The starting design is an antibody Fv directed at a bacterial NADH-quinone oxidoreductase, possibly just one domain of that protein.

Target sequence: MPAPETAMMINVDAPKAAETCLKLRESGFSVLTMLTAKCKDDGFEMVYMLDNWETRERVFVFAFLSAHDPKIRSLTPDWEAADWLEREVYDMFGITFEGHPNLKRIITPENFTGHPLRKDFTDTD

Starting design: VH: EVQLVESGGGLVQPGGSLRLSCATSGYTGSFLFIHWMRQAPGKGLEWVAGINPGNGKTSHNQRFMDRFTISVDKSTSTAYMQMNSLRAEDTAVYYCARLQWLVIDNSLPLEEVWGQGTLVTVSS VL: DIQMTQSPSSLSASVGDRVTITCRASQDIYASLNWYQQKPGKAPKLLIYYTDNLQSGVPSRFSGSGSGTDYTLTISSLQPEDFATYYCQQDRRNLWTFGQGTKVEIK

Backbone model:
């Protein structure tokens, strides 16, 4: 994919994040290039990167999740490209994606305790 | 300020046809949408159809899909609604609205402008 | 197809009253809910978009809230210019549905 000519950033409340991404897809940002999270002091920052290959524009969507029971609506039922990306985030951070049809670990074993990219992760009691 | 001008309304016999126009100006980015609504006398608002002029994608109220179609001429920034097989119950004021989502300072504000409406009367 | 039901259909209120209008969607609309004001002979005017964002030029006495299927428009202190008909409207996936309207009349 050629490099985008412009990049835009949008911050939204977590309950609006998935629908905002779907509105952007309807506007022509039909490539879901990245879906990930960053660990913050008091929670997580969801990061969605959407590309419009026709106009060479890029949009980042950011949403903050509280550390207590982090959850967000899954894109997967409406956007299959999100499937693996959401499972990777779940596996690494323990963020649950509501409505994901098969939210299972993909990198760590099924019986693995904890989530390795969380700030509070430890190997010991 | 962005302006919208509807035209093409008037008196038509049942079974007839009209084409409504919605001329717009201003920003034409990816987040621009044109929507058509109608309001029968003394009644509420009803959505008819919408179009994204940038990519030509349309959305339709299924009640009207078989009789009403929408299109856009990108070179003149004009949206059209072709209304066929008109019935008395199609008598209404028809509005177009221009919606544009902006990306400004890490926010997504909405600019929305409605035209003043054009009256369509379907009567013998 | 998503249906929008407003409550009440009409109400009478005095200047200074707190007015609450509710809107229920037939399914989750994920905050894709807007509020409009319409006065007789005029085009509708957008008040609130995406549940709780106040449109530019709209007085701060208007506010919106809600989630899932249930949404609310609140006018904290009704003014004489607020007597109008109010519509909720969902816009999920660029498919629009309006509620039937709520007429706010002077008592």
């Amino acid at each position: 994919m050629p490099a985008p000519e412009t990049a835009m950033m949008i911050n939204v409340d977590a309950p609006k994040a998935a629908e905002t991404c779907l509105k952007l897809r309807e506007s022509g940002f039909s490539v879901l290039t990245m879906l990930t999270a960053k660990c913050k002091d008091d929670g997580f920052e969801m990061v969605y990167m959407l590309d419009n290959w026709e106009t060479r524009e890029r949009v980042f969507v950011f949403a903050f999740l509280s550390a207590h029971d982090p959850k967000i609506r899954s894109l997967t039922p409406d956007w299959e490209a999100a499937d693996w990306l959401e499972r990777e985030v779940y596996d690494m951070f323990g963020i649950t994606f509501e409505g994901h049809p098969n939210l299972k670990r993909i990198i760590t074993p099924e019986n693995f305790t904890g989530h390795p990219l969380r700030k509070d992760f430890t190997d010991t009691d | 300020e962005v302006q919208l001008v509807e035209s093409g309304g008037g008196l038509v016999q049942p079974g007839g046809s009209l084409r409504l126009s919605c001329a717009t100006s201003g920003y034409t980015g990816s987040f621009l949408f044109i929507h058509w609504m109608r309001q029968a006398p003394g009644k509420g608002l009803e959505w008819v159809a919408g179009i994204n002029p940038g990519n030509g994608k349309t959305s339709h109220n299924q009640r009207f899909m078989d009789r009403f179609t929408i299109s856009v001429d990108k070179s003149t920034s004009t949206a059209y609604m072709q209304m066929n097989s008109l019935r008395a119950e199609d008598t209404a004021v028809y509005y177009c609205a221009r919606l544009q989502w902006l990306v400004i300072d890490n926010s997504l504000p909405l600019e929305e402008v409605w035209g003043q409406g054009t009256l369509v009367t379907v009567s013998s | 197809d998503i249906q929008m039901t407003q409550s009440p259909s009409s109400l009478s209120a005095s200047v200074g009253d707190r007015v609450t209008i509710t809107c229920r969607a037939s399914q989750d609309i994920y905050a894709s809910l807007n509020w409009y004001q319409q006065k007789p002979g005029k085009a509708p005017k957008l008040l609130i978009y995406y549940t709780d964002n106040l449109q530019s030029g709209v007085p701060s006495r208007f506010s919106g809230s809600g989630s899932g299927t249930d949404y609310t428009l609140t006018i904290s202190s009704l003014q004489p210019e607020d007597f109008a008909t109010y519509y909720c409207q969902q816009d999920r996936r660029n498919l629009w549905t309006f509620g039937q309207g709520t007429k706010v009349e002077i008592k």

All structures and outcomes here are computed rather than measured, so any verdict on binding is a prediction drawn from a modelled interface. Binder residues carry H: or L: for the heavy or light chain, and unprefixed residues belong to the target. Numbering runs sequentially along each chain.

The light chain sits against a charged helix. L:Tyr50 packs against Lys16 and Lys23 and hydrogen-bonds to Lys16 and Thr20, while L:Ser32 hydrogen-bonds to Lys23. Salt bridges join L:Asp52 to Lys16, L:Asp91 to Lys23, L:Arg92 to Glu19 and L:Arg93 to Asp78. The heavy chain covers a more hydrophobic patch, with H:Phe31 on Met8, Leu24 and Phe29, H:Val103 on Met8 and Ile10, and H:Leu108 on Ile10.

## Trial 1

H:N55Y/L:S32Y/L:N94L ranks far worse than the starting design. In CDR-L1, tyrosine replaces the small serine that hydrogen-bonds to Lys23, and its ring may be too large for that space. The two asparagines only graze the surface around Glu26. The variant cannot be placed reliably, so crowding remains an inference.

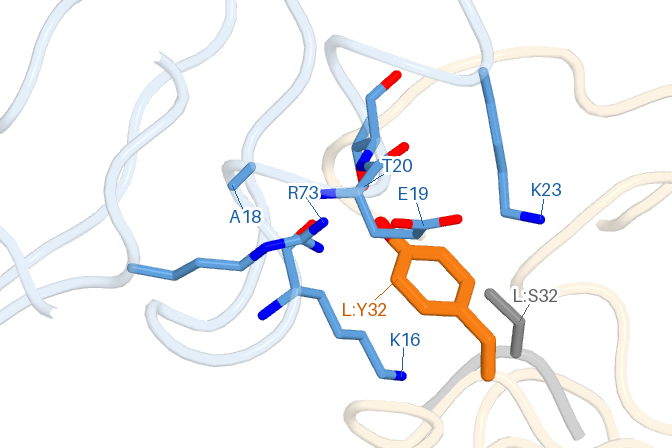
L:S32Y is laid onto the earlier pose near Lys16, Glu19 and Lys23, with the old side chain gray, the new one orange and target residues blue. Only one of the repeated predictions is pictured each time, with dashes for its possible hydrogen bonds; the text follows the consensus of the predictions, so the two can differ.

## Trial 2

With H:F31L/H:N52Q/L:R93H, the modelled interface deteriorates. Leucine loses the hydrophobic packing of H:Phe31 in CDR-H1, and H:Gln52 loses a faint contact with Glu26 and Ser27. In CDR-L3, L:His93 hydrogen-bonds to Asp78 and, through its backbone, to Glu26. Being shorter and mostly neutral, however, it gives up arginine's salt bridge. Either the packing or the charge could matter.

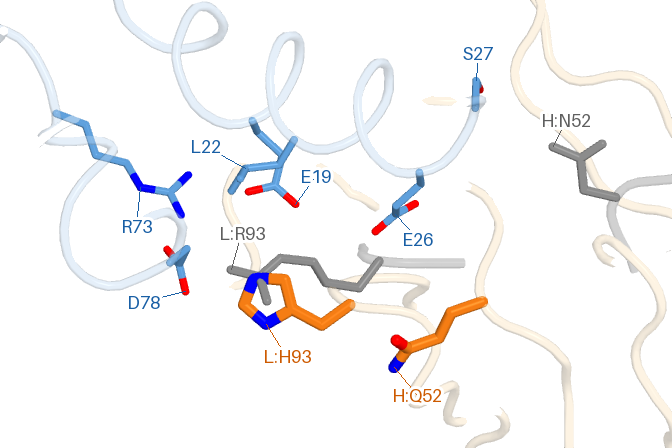
L:R93H and H:N52Q are shown with Glu19, Glu26, Ser27 and Asp78.

## Trial 3

H:S30L/L:A31P/L:D91A scores far below the starting design, and its position on the target is uncertain. Leucine cannot replace the hydrogen bond from H:Ser30 to Glu57, nor alanine the salt bridge from L:Asp91 to Lys23. Proline may also distort CDR-L1 where L:Ala31 rests against Lys16.

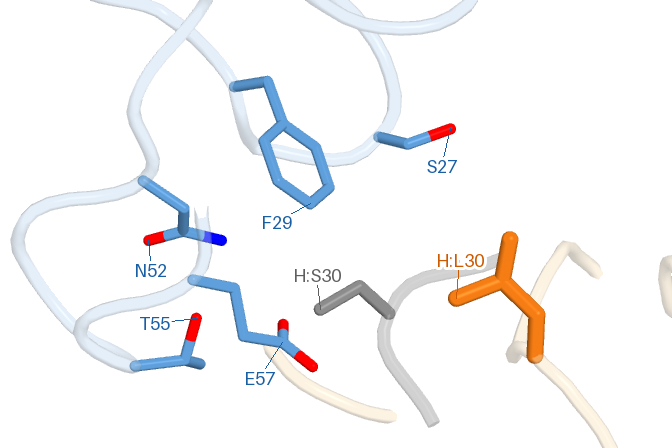
H:S30L is overlaid on the earlier pose beside Ser27, Phe29 and Glu57.

## Trial 4

H:N55M/L:Y50R is computed to be strongly unfavorable. H:Asn55 is peripheral, whereas L:Tyr50 in CDR-L2 lies against Lys16 and Lys23. An aromatic ring suits the hydrocarbon stems of lysines, while arginine would bring positive charge toward their positive tips. That is a plausible cause, though no dependable model of the complex confirms it.

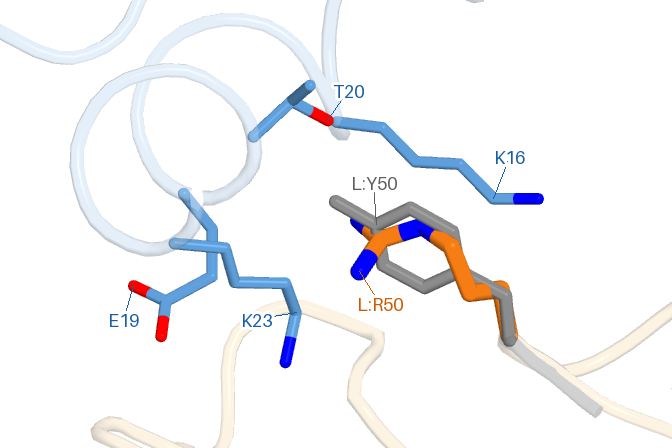
L:Y50R appears on the earlier pose among Lys16, Glu19, Thr20 and Lys23.

## Trial 5

The modelled interface deteriorates sharply with H:S30Q/L:Y50H/L:D52L, leaving no clear binding arrangement. Histidine keeps a ring but probably lacks the reach to reproduce tyrosine's contacts. Leucine at L:52 removes a possible repulsion from Asp13, but also the salt bridge to Lys16. Whether H:Gln30 could still bond to Glu57 is unknown.

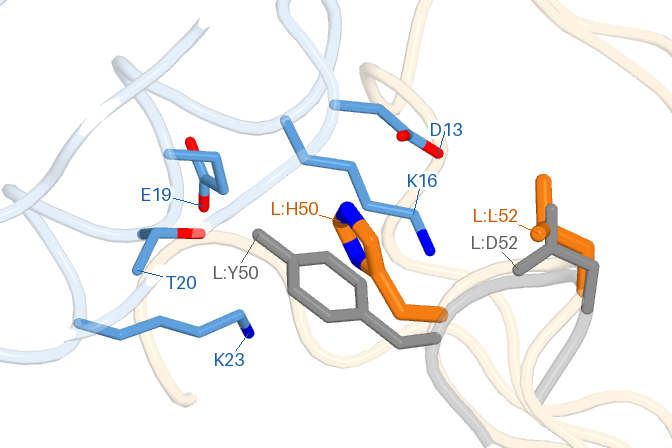
L:Y50H and L:D52L are set on the earlier pose with Asp13, Lys16, Thr20 and Lys23.

## Trial 6

H:N52Y/L:S32Q/L:Y50H ranks far worse than the starting design. Both light-chain substitutions alter residues that touch Lys23, so they may disrupt a close fit around it, while H:Tyr52 adds bulk near Glu26 and Ser27. The prediction is too uncertain to show new contacts.

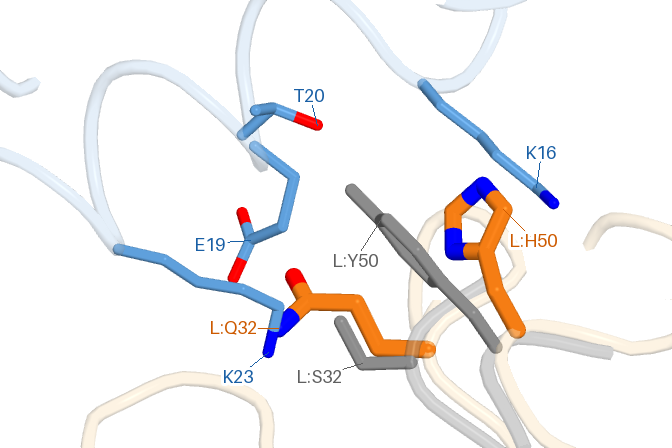
L:Y50H and L:S32Q are superimposed on the earlier pose near Lys16, Thr20 and Lys23.

## Trial 7

With H:S30T/H:S107E/L:T51A, the modelled interface improves, and this variant becomes the current lead. The substituted residues explain little. H:Thr30 trades the Glu57 hydrogen bond for a glancing contact with Glu54, H:Glu107 only brushes Ile10, and L:51 has no lasting contact in either form. The benefit may be indirect, since new hydrogen bonds link the H:Trp101 backbone to Ser27 and L:Ser32 to Glu19.

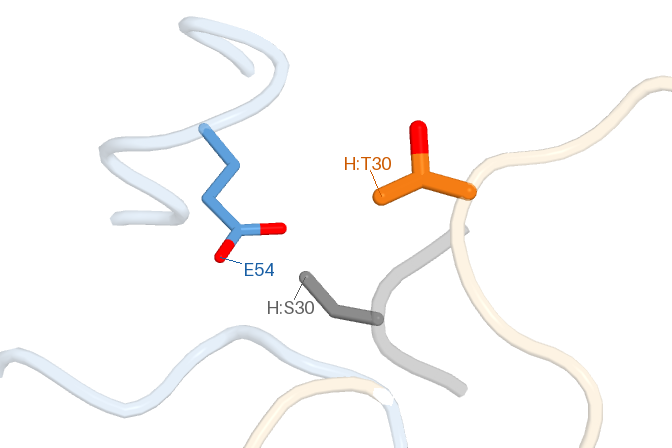
H:S30T is shown near Glu54, with the old binder laid onto the new pose.

## Trial 8

H:L110Q/L:Y30E scores above the current lead and is carried forward. In CDR-L1, glutamate keeps tyrosine's packing against Glu19 and Arg73 and adds a salt bridge to Arg73. L:Asp28 also pairs with Arg73, and L:Arg93 with Glu19. These gains may outweigh the like charges of L:Glu30 and Glu19, along with lost contacts from H:Trp101 and H:Leu108. H:110 stays out of regular contact but could contribute indirectly.

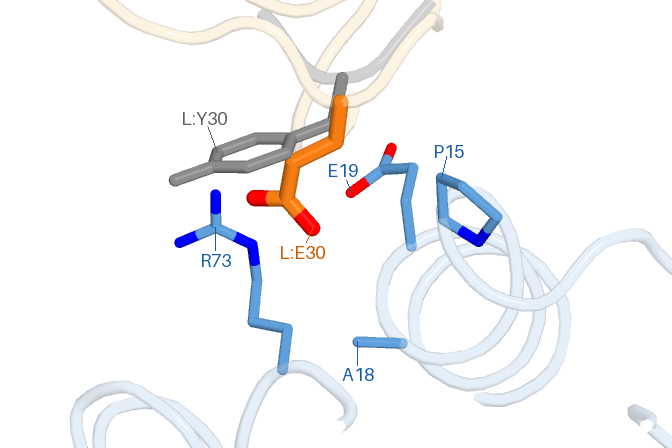
L:Y30E is shown with Pro15, Ala18, Glu19 and Arg73.

## Trial 9

L:Y50G/L:N53F/L:R92I is expected to hurt greatly. L:Asn53 and L:Arg92 only skim the target in the current lead, so suspicion falls on glycine, which removes the whole ring lying against Lys16 and Lys23. Without a trustworthy pose or a single substitution, the cause stays open.

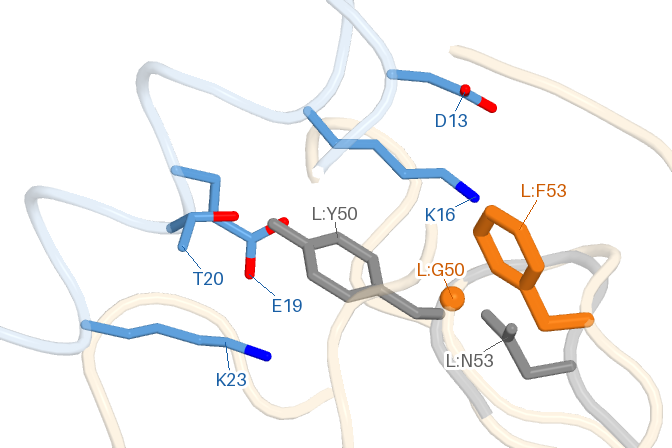
L:Y50G and L:N53F appear beside Asp13, Lys16, Thr20 and Lys23.

## Trial 10

H:T30I/L:A31S/L:R93L ranks worse than the current lead. L:Leu93 keeps arginine's packing against Leu22 but loses its salt bridges to Glu19 and Asp78, suggesting that hydrophobic contact alone is insufficient here. L:Ser31 loses alanine's contact with Lys16, and the bridge from L:Asp28 to Arg73 disappears. H:Ile30 now packs against Glu57 and L:Arg92 pairs with Glu19, apparently without making up the difference.

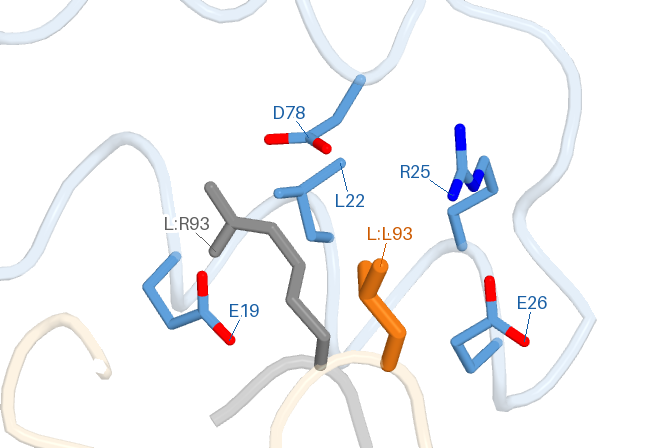
L:R93L is shown among Glu19, Leu22, Arg25 and Asp78.

## Trial 11

H:F33L/L:D52Y/L:R92S is computed to be highly unfavorable and yields no well-defined complex. Tyrosine at L:52 removes the negative charge paired with Lys16, as leucine does in trial 5. Leucine at H:33 may also cover Glu26 and Ser27 less well than a flat phenylalanine ring. L:Arg92 has little contact to lose.

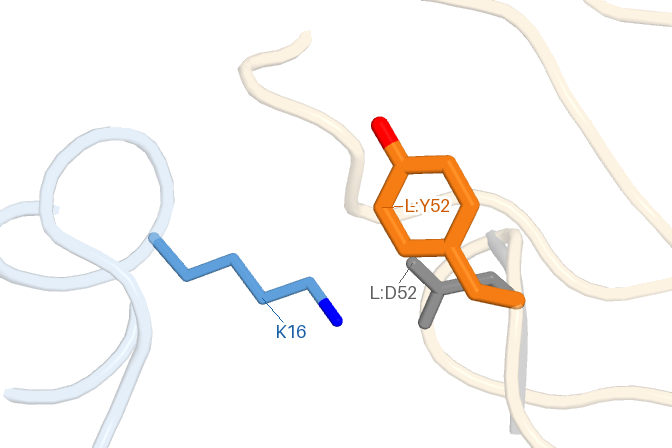
L:D52Y is laid onto the earlier pose next to Lys16.

## Trial 12

L:S32A/L:Y50T/L:R93K scores far below the current lead. Alanine lacks the hydroxyl that bonds to Lys23, and threonine is much shorter than tyrosine. Lysine keeps the charge at L:93 but may span Glu19 and Asp78 less well than arginine's broad guanidinium group. These are chemical expectations, since the variant's placement is unresolved.

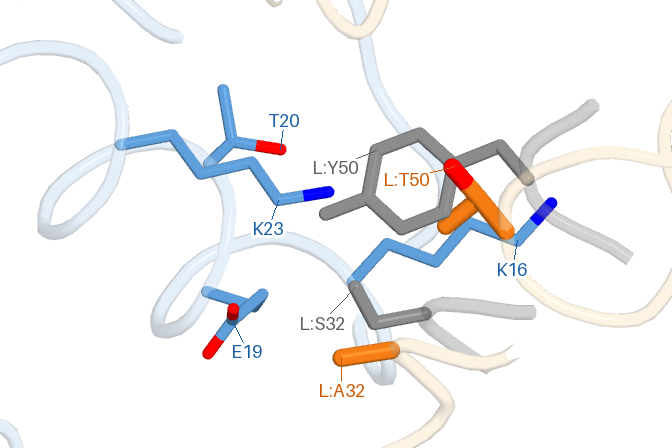
L:Y50T and L:S32A are shown with Lys16, Glu19, Thr20 and Lys23.

## Trial 13

Under H:F33S/L:R93H, the modelled interface deteriorates severely, and no reliable pose emerges. Serine removes the ring lying on Glu26 and Ser27, while histidine probably forfeits the salt bridges of L:Arg93. Weakening both chains' contacts together could explain the size of the drop.

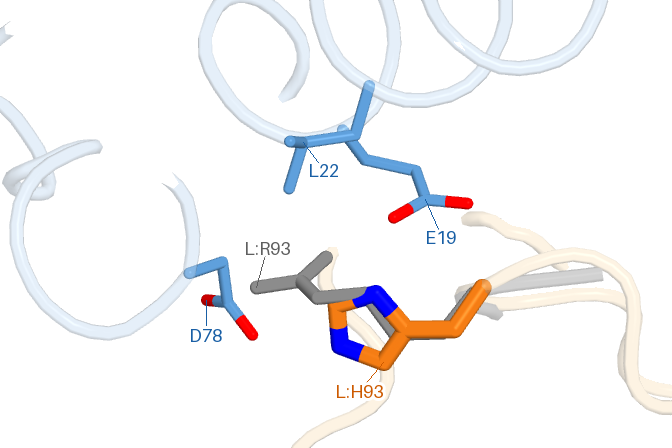
L:R93H is overlaid on the earlier pose with Glu19, Leu22 and Asp78.

## Trial 14

H:F31M/H:T58K/H:P109T is expected to help, and it becomes the current lead. Local contacts do not explain why. H:Met31 merely brushes Glu26, where phenylalanine packs against Leu24, Ser27 and Phe29, and the other two positions make no persistent contact before or after.

CDR-H3 may settle differently. The H:Trp101 backbone regains its hydrogen bond to Ser27, and H:Asn106 bonds to the Met9 backbone, although H:Leu108 leaves Ile10. In CDR-H2, H:Lys57 comes near the like-charged Arg25.

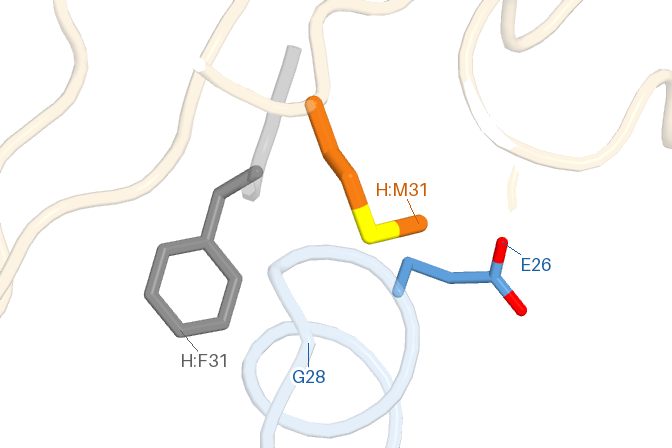
H:F31M appears near Glu26 and Gly28, with the old binder laid onto the new pose.

## Trial 15

H:L32V/H:Q110L/L:E30Y is computed to be unfavorable relative to the current lead. L:Tyr30 packs against Glu19 and Arg73 but cannot form a salt bridge. H:Asn106 also loses Met9, while L:Ser32 and L:Arg92 gain polar contacts with Glu19. Neither substituted heavy-chain position steadily touches the target. Because this reverses trial 8, it supports glutamate at L:30, but H:110 changes alongside it both times.

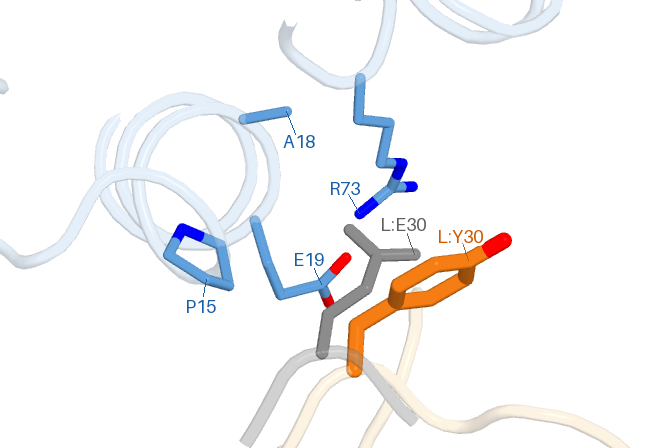
L:E30Y is shown beside Pro15, Ala18, Glu19 and Arg73.

## Trial 16

H:V103A/L:D52R ranks far worse than the current lead. Alanine trims the CDR-H3 side chain that packs against the strand residues Met8 and Val59, and arginine reverses the charge facing Lys16. Either could be damaging, and the complex is too poorly defined to distinguish them.

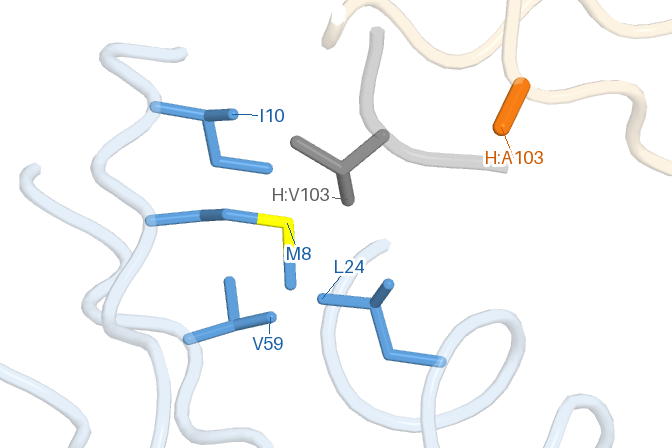
H:V103A is placed on the earlier pose among Met8, Ile10, Leu24 and Val59.

## What the predictions favor

The best design comes from trial 14 and ranks far better than the start. It carries H:S30T/H:F31M/H:T58K/H:S107E/H:P109T/H:L110Q and L:Y30E/L:T51A, accumulated in trials 7, 8 and 14.

Final design: VH: EVQLVESGGGLVQPGGSLRLSCATSGYTGTMLFIHWMRQAPGKGLEWVAGINPGNGKKSHNQRFMDRFTISVDKSTSTAYMQMNSLRAEDTAVYYCARLQWLVIDNELTQEEVWGQGTLVTVSS VL: DIQMTQSPSSLSASVGDRVTITCRASQDIEASLNWYQQKPGKAPKLLIYYADNLQSGVPSRFSGSGSGTDYTLTISSLQPEDFATYYCQQDRRNLWTFGQGTKVEIK

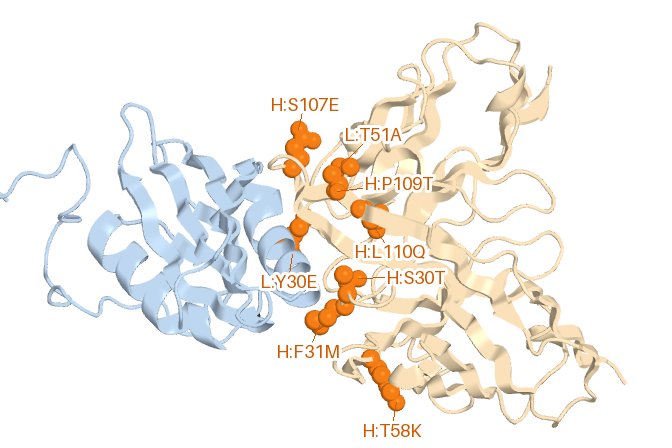
The final complex shows the target in pale blue and the binder in pale orange, with side chains that differ from the start as orange spheres.

Every trial combines substitutions, so individual preferences remain inferences. The predictions favor a light chain that complements the target's charges: aspartate at L:52 and L:91 for Lys16 and Lys23, acidic residues at L:28 and L:30 for Arg73, and arginine at L:93 for Glu19 and Asp78. Against the helix, they favor the ring and hydroxyl of L:Tyr50 beside the small L:Ala31 and L:Ser32.

On the heavy chain, they favor hydrophobic packing from H:Trp101, H:Val103 and H:Leu108, a polar H:Asn106 for the Met9 backbone, and keeping the ring at H:33. H:30, H:31 and positions with little direct contact offer room for change. The changes to avoid are replacing L:Tyr50, L:Ser32 or L:Arg93, shrinking H:Phe33 or H:Val103, and removing or reversing the negative charges that face Lys16 and Lys23.